# Minibinder edits against an Actinomycetes ferredoxin

A proline in a target loop, lying between a small hydrophobic patch and a run of acidic side chains, was the landmark of this site. The target was a ferredoxin from Actinomycetes, and the binder was a helical minibinder of 79 residues. All structures and outcomes described here were predicted by computation, and none was measured.

Target sequence: MSDTQWRLEVDRHLCISSGMCVGIAPDHFELEGDGSHATADVVDQDEAVVDAAESCPVEAIRVLSAASGDLVAPAD

Starting binder sequence: RPFVRSHRRFARIVARKPGPEAAENARLMMEAADRMEARLDRNPGASAELMRLSVAVEQAVLKGPPSGSKLRELYRFLQ

Here is the predicted structure of the unmutated complex.
Amino acid sequence: MSDTQWRLEVDRHLCISSGMCVGIAPDHFELEGDGSHATADVVDQDEAVVDAAESCPVEAIRVLSAASGDLVAPAD
Amino acid sequence: RPFVRSHRRFARIVARKPGPEAAENARLMMEAADRMEARLDRNPGASAELMRLSVAVEQAVLKGPPSGSKLRELYRFLQ
């Protein structure tokens, strides 16, 4: 049922506020005083979210299948 | 070296963008990632400086595709 959705995790302790996630996926991330936050924890699939997770220089963003919990991004 | 992997991943994203700068910028970014990794293999203490460079370049590219000469200028620290 939720296999078309992804869950977003942001590790604020690792975040350096690079701005890459907001620049790539502004609908899904926002910068606050303590780093980046996902605007919603569960989202419809969007390549921009994968690109944001893959472009984070400290790999603070994880994208997971909402149904299975499998890691979608970053993949490599 | 998460930021090196990230730089390579972003280079692949850049390669997908339209325009005449995309392929050249992606190649320059991949080359720079190789140079950063080689520098870290010889001098792990350079990690903080190279991460700052990697982030600064990614931010600049995100704002709009630079010319190849501008991108080379941003990376001259690696030369």

In the starting design, binder helix 1 met that proline, target P57, through F3, and rested F10 on target M20, I24 and S55. Its arginines R5, R9 and R16 paired with acidic target residues. Binder helix 3 lay along target I16, S18, M20, G23 and P57. Each trial was made on the current lead, meaning the best design up to that point, and compared with it.

Trial 1. R9->K/L53->R was computed to be strongly favorable, and both edits were carried forward. In helix 1, R9 had formed salt bridges with target E59 and D76 and a hydrogen bond to the E54 backbone. K9 gave these up, stayed against E54 and bonded to the target A75 backbone, while binder S6 traded its hydrogen bonds for packing against target S55. Position 53 in helix 3 had no lasting target contact either way. The shorter lysine may have fitted better, but the edits were not separated.

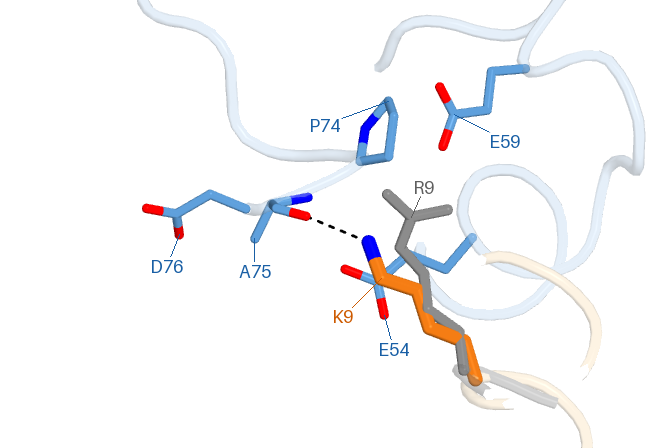
R9->K near target E54, E59, A75 and D76, with the old side chain gray, the new one orange and target residues blue. In every panel, a dashed line is a polar contact in that particular model; the description keeps to bonds found in a majority of the models.

Trial 2. F3->P/V55->T was computed to be strongly unfavorable. F3 had lain against target P57 and shared a backbone hydrogen bond with it, whereas P3, lacking an amide hydrogen to donate, lost contact. In helix 3, the more polar T55 only grazed target S18 and P57, where valine had packed. Either edit could have loosened the hold on P57.

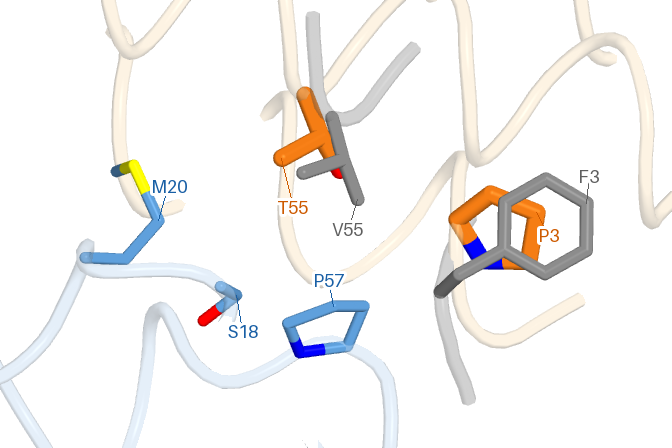
F3->P/V55->T beside target S18, M20 and P57.

Trial 3. The single edit S6->Y was computed to be highly unfavorable. The small serine in helix 1 had sat against target S55, and with tyrosine the binder could not be placed reliably. The ring probably needed more room than this spot offered.

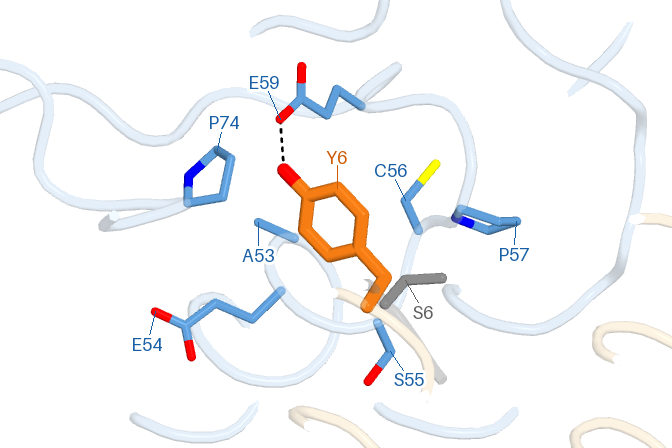
S6->Y with target E54, S55, C56 and P57.

Trial 4. Together, S6->A/K9->R were computed to be unfavorable. A6 still touched target S55. R9 kept the lysine's contacts and added a hydrogen bond to the target E54 backbone and a salt bridge with E59, but binder F10 came away from target S55. Extra polar contacts thus did not ensure a better design.

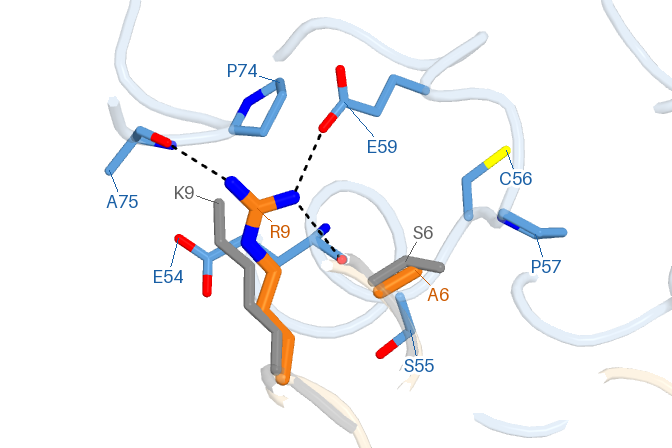
S6->A/K9->R near target E54, S55, E59 and A75.

Trial 5. For P2->R/K9->R, the computed effect was strongly unfavorable. At the start of helix 1, R2 remained against target E59 and added a hydrogen bond to the V58 backbone, while R9 gained a salt bridge with E59. These gains did not explain the result, though crowding positive charges near binder R5 may have carried a cost.

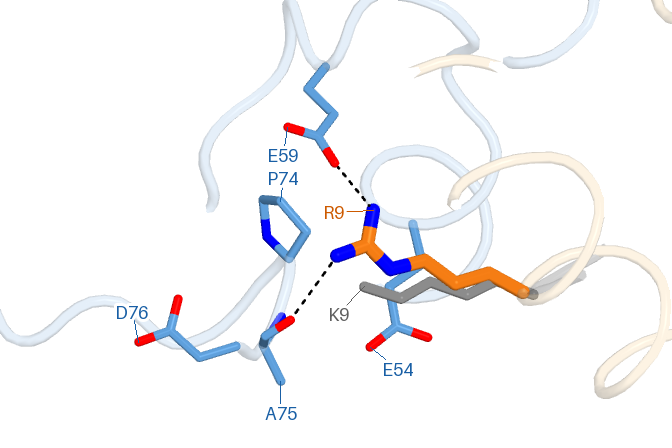
K9->R among target E54, E59, A75 and D76.

Trial 6. S6->R/M51->V was computed to be unfavorable by a wide margin. S6 had touched target S55, and M51 in helix 3 had touched target I16, but the variant had no dependable placement. As with tyrosine, bulk at position 6 was a plausible cause, although the valine could have contributed.

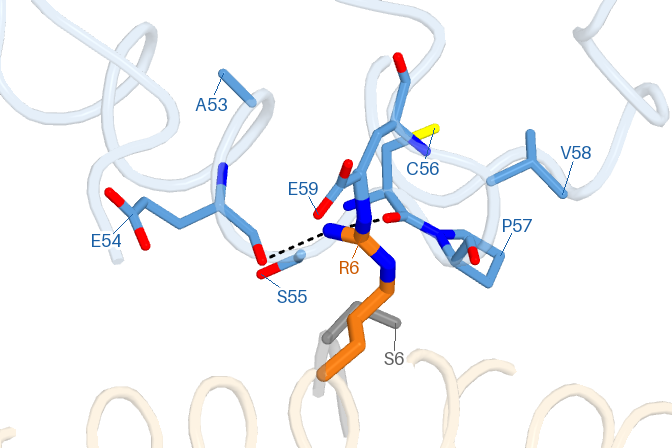
S6->R beside target E54, S55, C56 and P57.

Trial 7. L62->V was computed to be about neutral, and the current lead kept its leucine. From helix 3, valine covered target M20 and G23 as leucine had, while binder M51 slipped off target I16. This hydrophobic patch seemed to accept either aliphatic side chain.

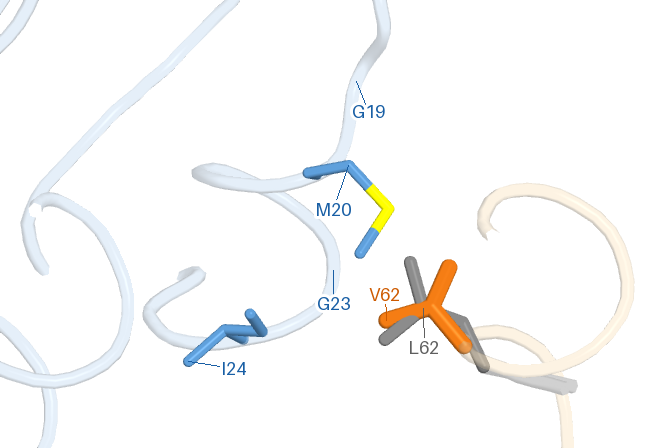
L62->V with target G19, M20, G23 and I24.

Trial 8. F3->H was computed to be favorable and entered the current lead. Histidine preserved both the packing against target P57 and the backbone hydrogen bond to it, so the contacts did not account for the gain. A smaller, more polar ring may have suited this end of helix 1 while still offering the proline a flat face.

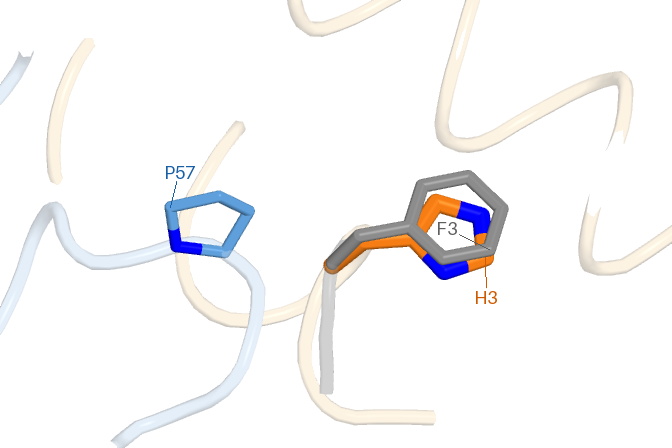
F3->H next to target P57.

Trial 9. With E37->D, the computed outcome was essentially unchanged, and the edit was not kept. Neither acid made lasting contact with the target from helix 2, which was consistent with a conservative change outside the interface.

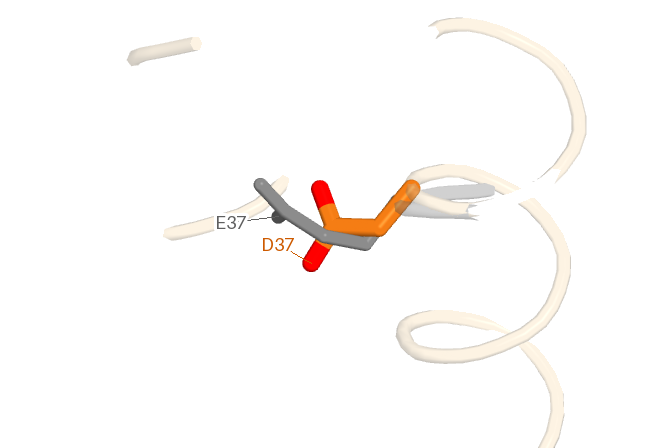
E37->D, with no target residue near enough to be drawn.

Trial 10. L62->H was computed to be strongly unfavorable. Leucine had covered target M20 and G23, whereas the histidine variant found no trustworthy position on the target. A polar ring was probably a poor match for this nonpolar surface.

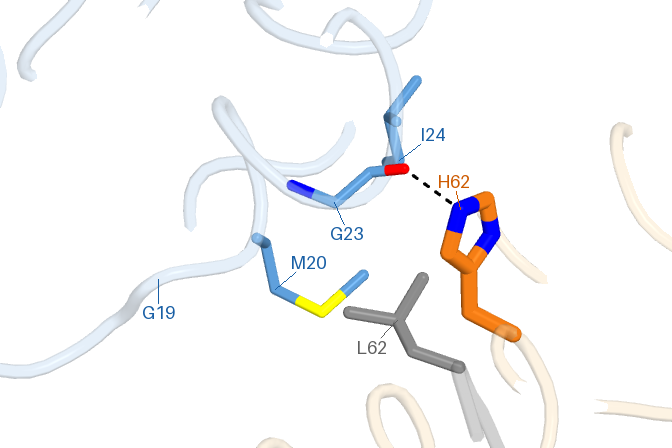
L62->H near target G19, M20, G23 and I24.

Trial 11. The edit F10->G was computed to be heavily unfavorable. F10 had reached from helix 1 across target M20, I24 and S55, and without it the arrangement of the complex became uncertain. Glycine likely left a gap in the hydrophobic center of the interface and may also have destabilized the helix.

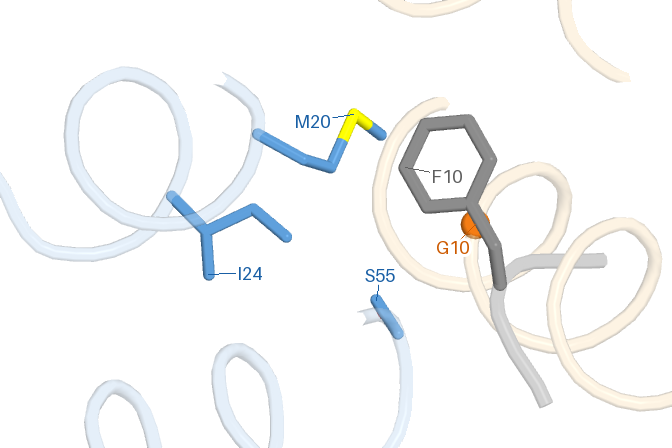
F10->G with target M20, I24 and S55.

Trial 12. K9->R/Y75->F was computed to be unfavorable. In the current lead, K9 had a salt bridge with target E54 and a hydrogen bond to the A75 backbone. R9 exchanged these for bridges to target E59 and D76 and a bond to the E54 backbone. Binder position 75, in helix 4, had no persistent target contact with either ring. The lysine arrangement may have been preferable, though an effect of F75 on the fold could not be excluded.

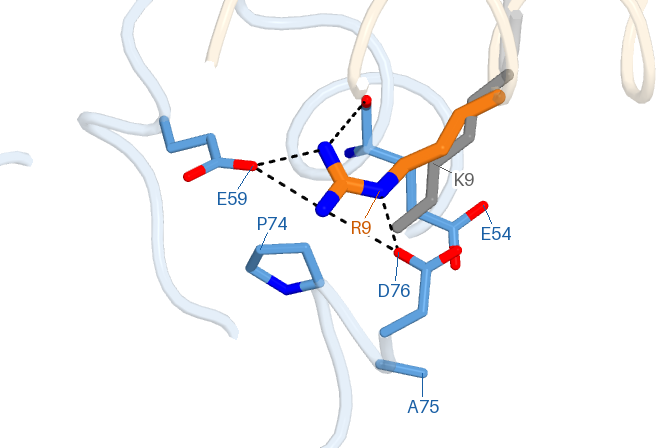
K9->R beside target E54, E59, A75 and D76.

Trial 13. The pair E58->M/L62->H was computed to be strongly unfavorable. In helix 3, M58 lay against target M20 as the glutamate had. H62 left M20, touched target G23 and I24, and hydrogen bonded to the G23 backbone. Binder F10 also lost target S55, and binder V55 lost target S18. Given trial 10, histidine was the likelier cause, its hydrogen bond apparently no substitute for aliphatic packing.

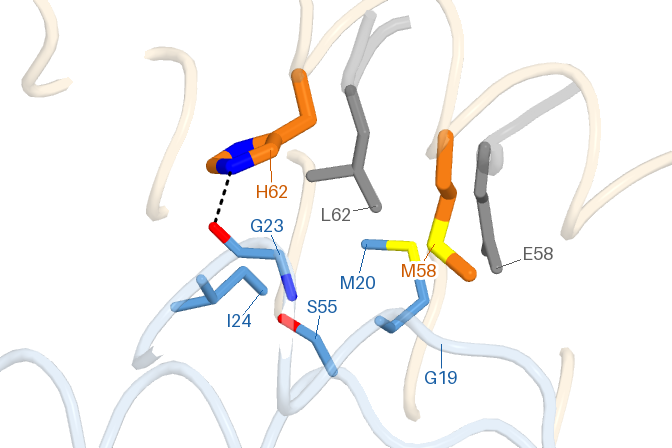
E58->M/L62->H with target M20, G23, I24 and S55.

Trial 14. For I13->M/R16->H, the outcome was computed to be highly unfavorable. In helix 1, M13 retained the isoleucine's contact with target D51 and also reached I24. H16, shorter than arginine and mostly uncharged, lost the salt bridges to target E47 and D51. That loss was the simplest explanation, but neither edit was tried alone, and binder F10 and V55 shed contacts too.

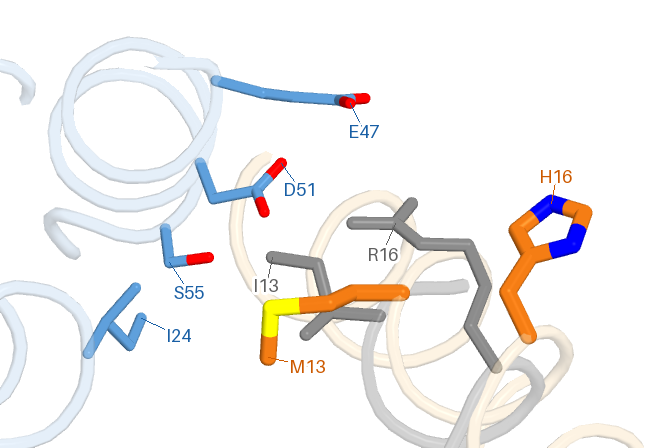
I13->M/R16->H near target I24, E47, D51 and S55.

Trial 15. S6->A/K9->R, now made on the current lead containing H3, was computed to be unfavorable. A6 stayed against target S55. R9 bridged to target E59 and bonded to the E54 backbone, giving up the lysine's E54 salt bridge and A75 hydrogen bond. This agreed with trial 4, without distinguishing the arginine from the missing serine hydroxyl.

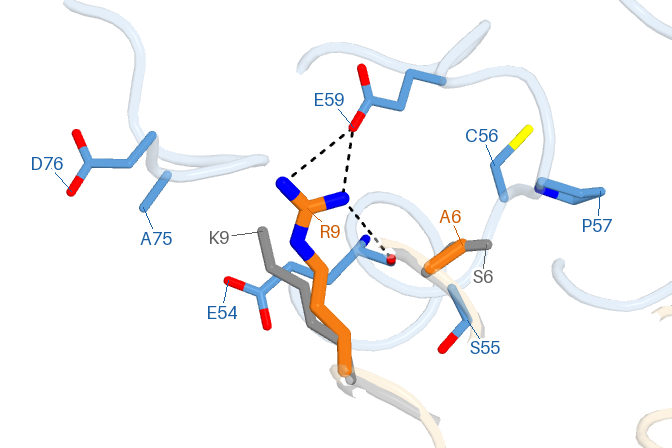
S6->A/K9->R among target E54, S55, E59 and A75.

Trial 16. K17->R/L62->V was computed to be favorable, and both edits joined the current lead. Position 17, in a binder loop, had no lasting target contact before or after, and V62 covered target M20 and G23 as leucine had. Valine alone had been neutral on an earlier lead, which suggested a role for R17 or for the combination, but the contacts offered no explanation.

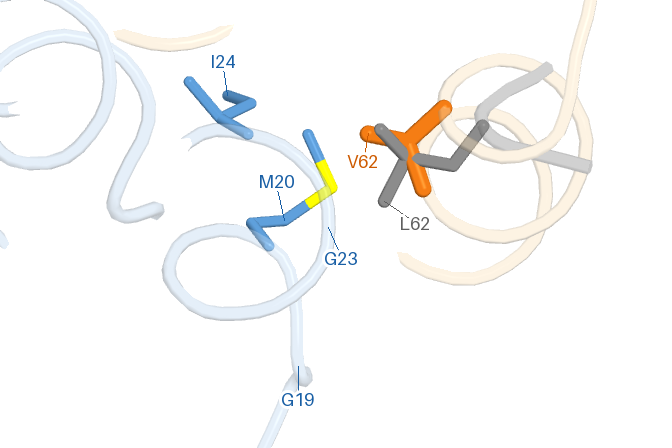
L62->V beside target G19, M20, G23 and I24.

Trial 17. P2->S/V62->R was computed to be strongly unfavorable. P2 had rested on target E59 and V62 on target M20 and G23, but no reliable complex emerged for the variant. A long, charged side chain on the hydrophobic patch was a likely cause, in line with the histidine results, although losing the proline may also have mattered.

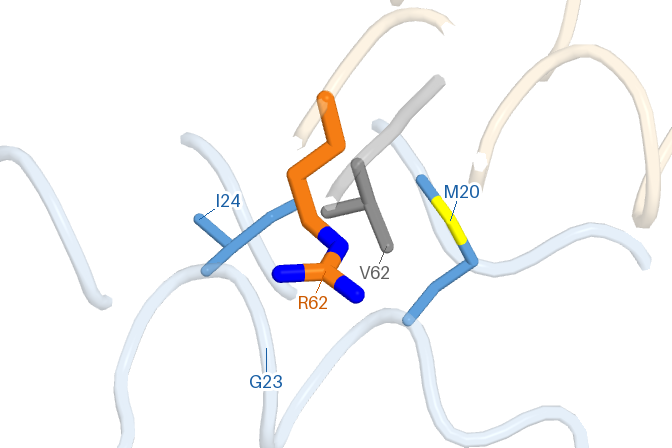
V62->R with target M20, G23 and I24.

The best design overall came from trial 16 and carried F3->H/R9->K/K17->R/L53->R/L62->V. It was computed to be far more favorable than the start, and its interface was predicted with confidence.

Final binder sequence: RPHVRSHRKFARIVARRPGPEAAENARLMMEAADRMEARLDRNPGASAELMRRSVAVEQAVVKGPPSGSKLRELYRFLQ

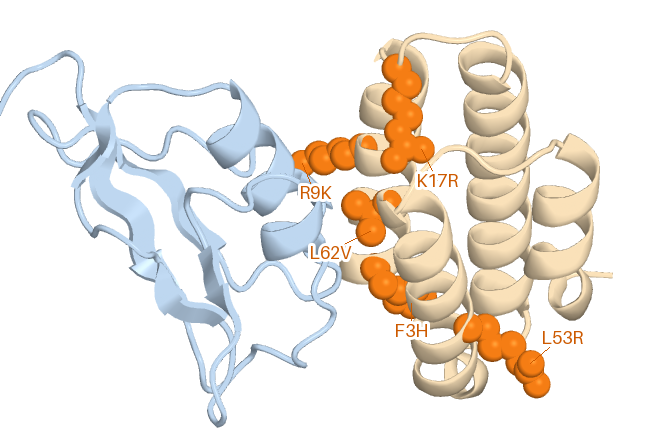
The whole final complex, with the target pale blue, the binder pale orange and side chains that differ from the start as orange spheres.

Against this target, the predictions favored a helix 1 with a ring at position 3, histidine over phenylalanine, and a backbone free to hydrogen bond with target P57. They favored a small serine at 6 against target S55 and a large hydrophobic F10 across target M20, I24 and S55. The acidic target residues were met by basic ones: E59 by binder R5, E54 by K9, and E47 and D51 by R16. Every design that restored arginine at 9 fared worse, though always alongside another edit.

On helix 3, the predictions favored valine or leucine at 62 over target M20 and G23. The best design also retained binder V55 on target P57, binder E58 on target M20, and the unedited Q59 bonded to the target S18 backbone. The clearest things to avoid were bulk at binder position 6, glycine at 10 and a polar side chain at 62. Paired edits also cautioned against proline at 3 and the loss of arginine at 16.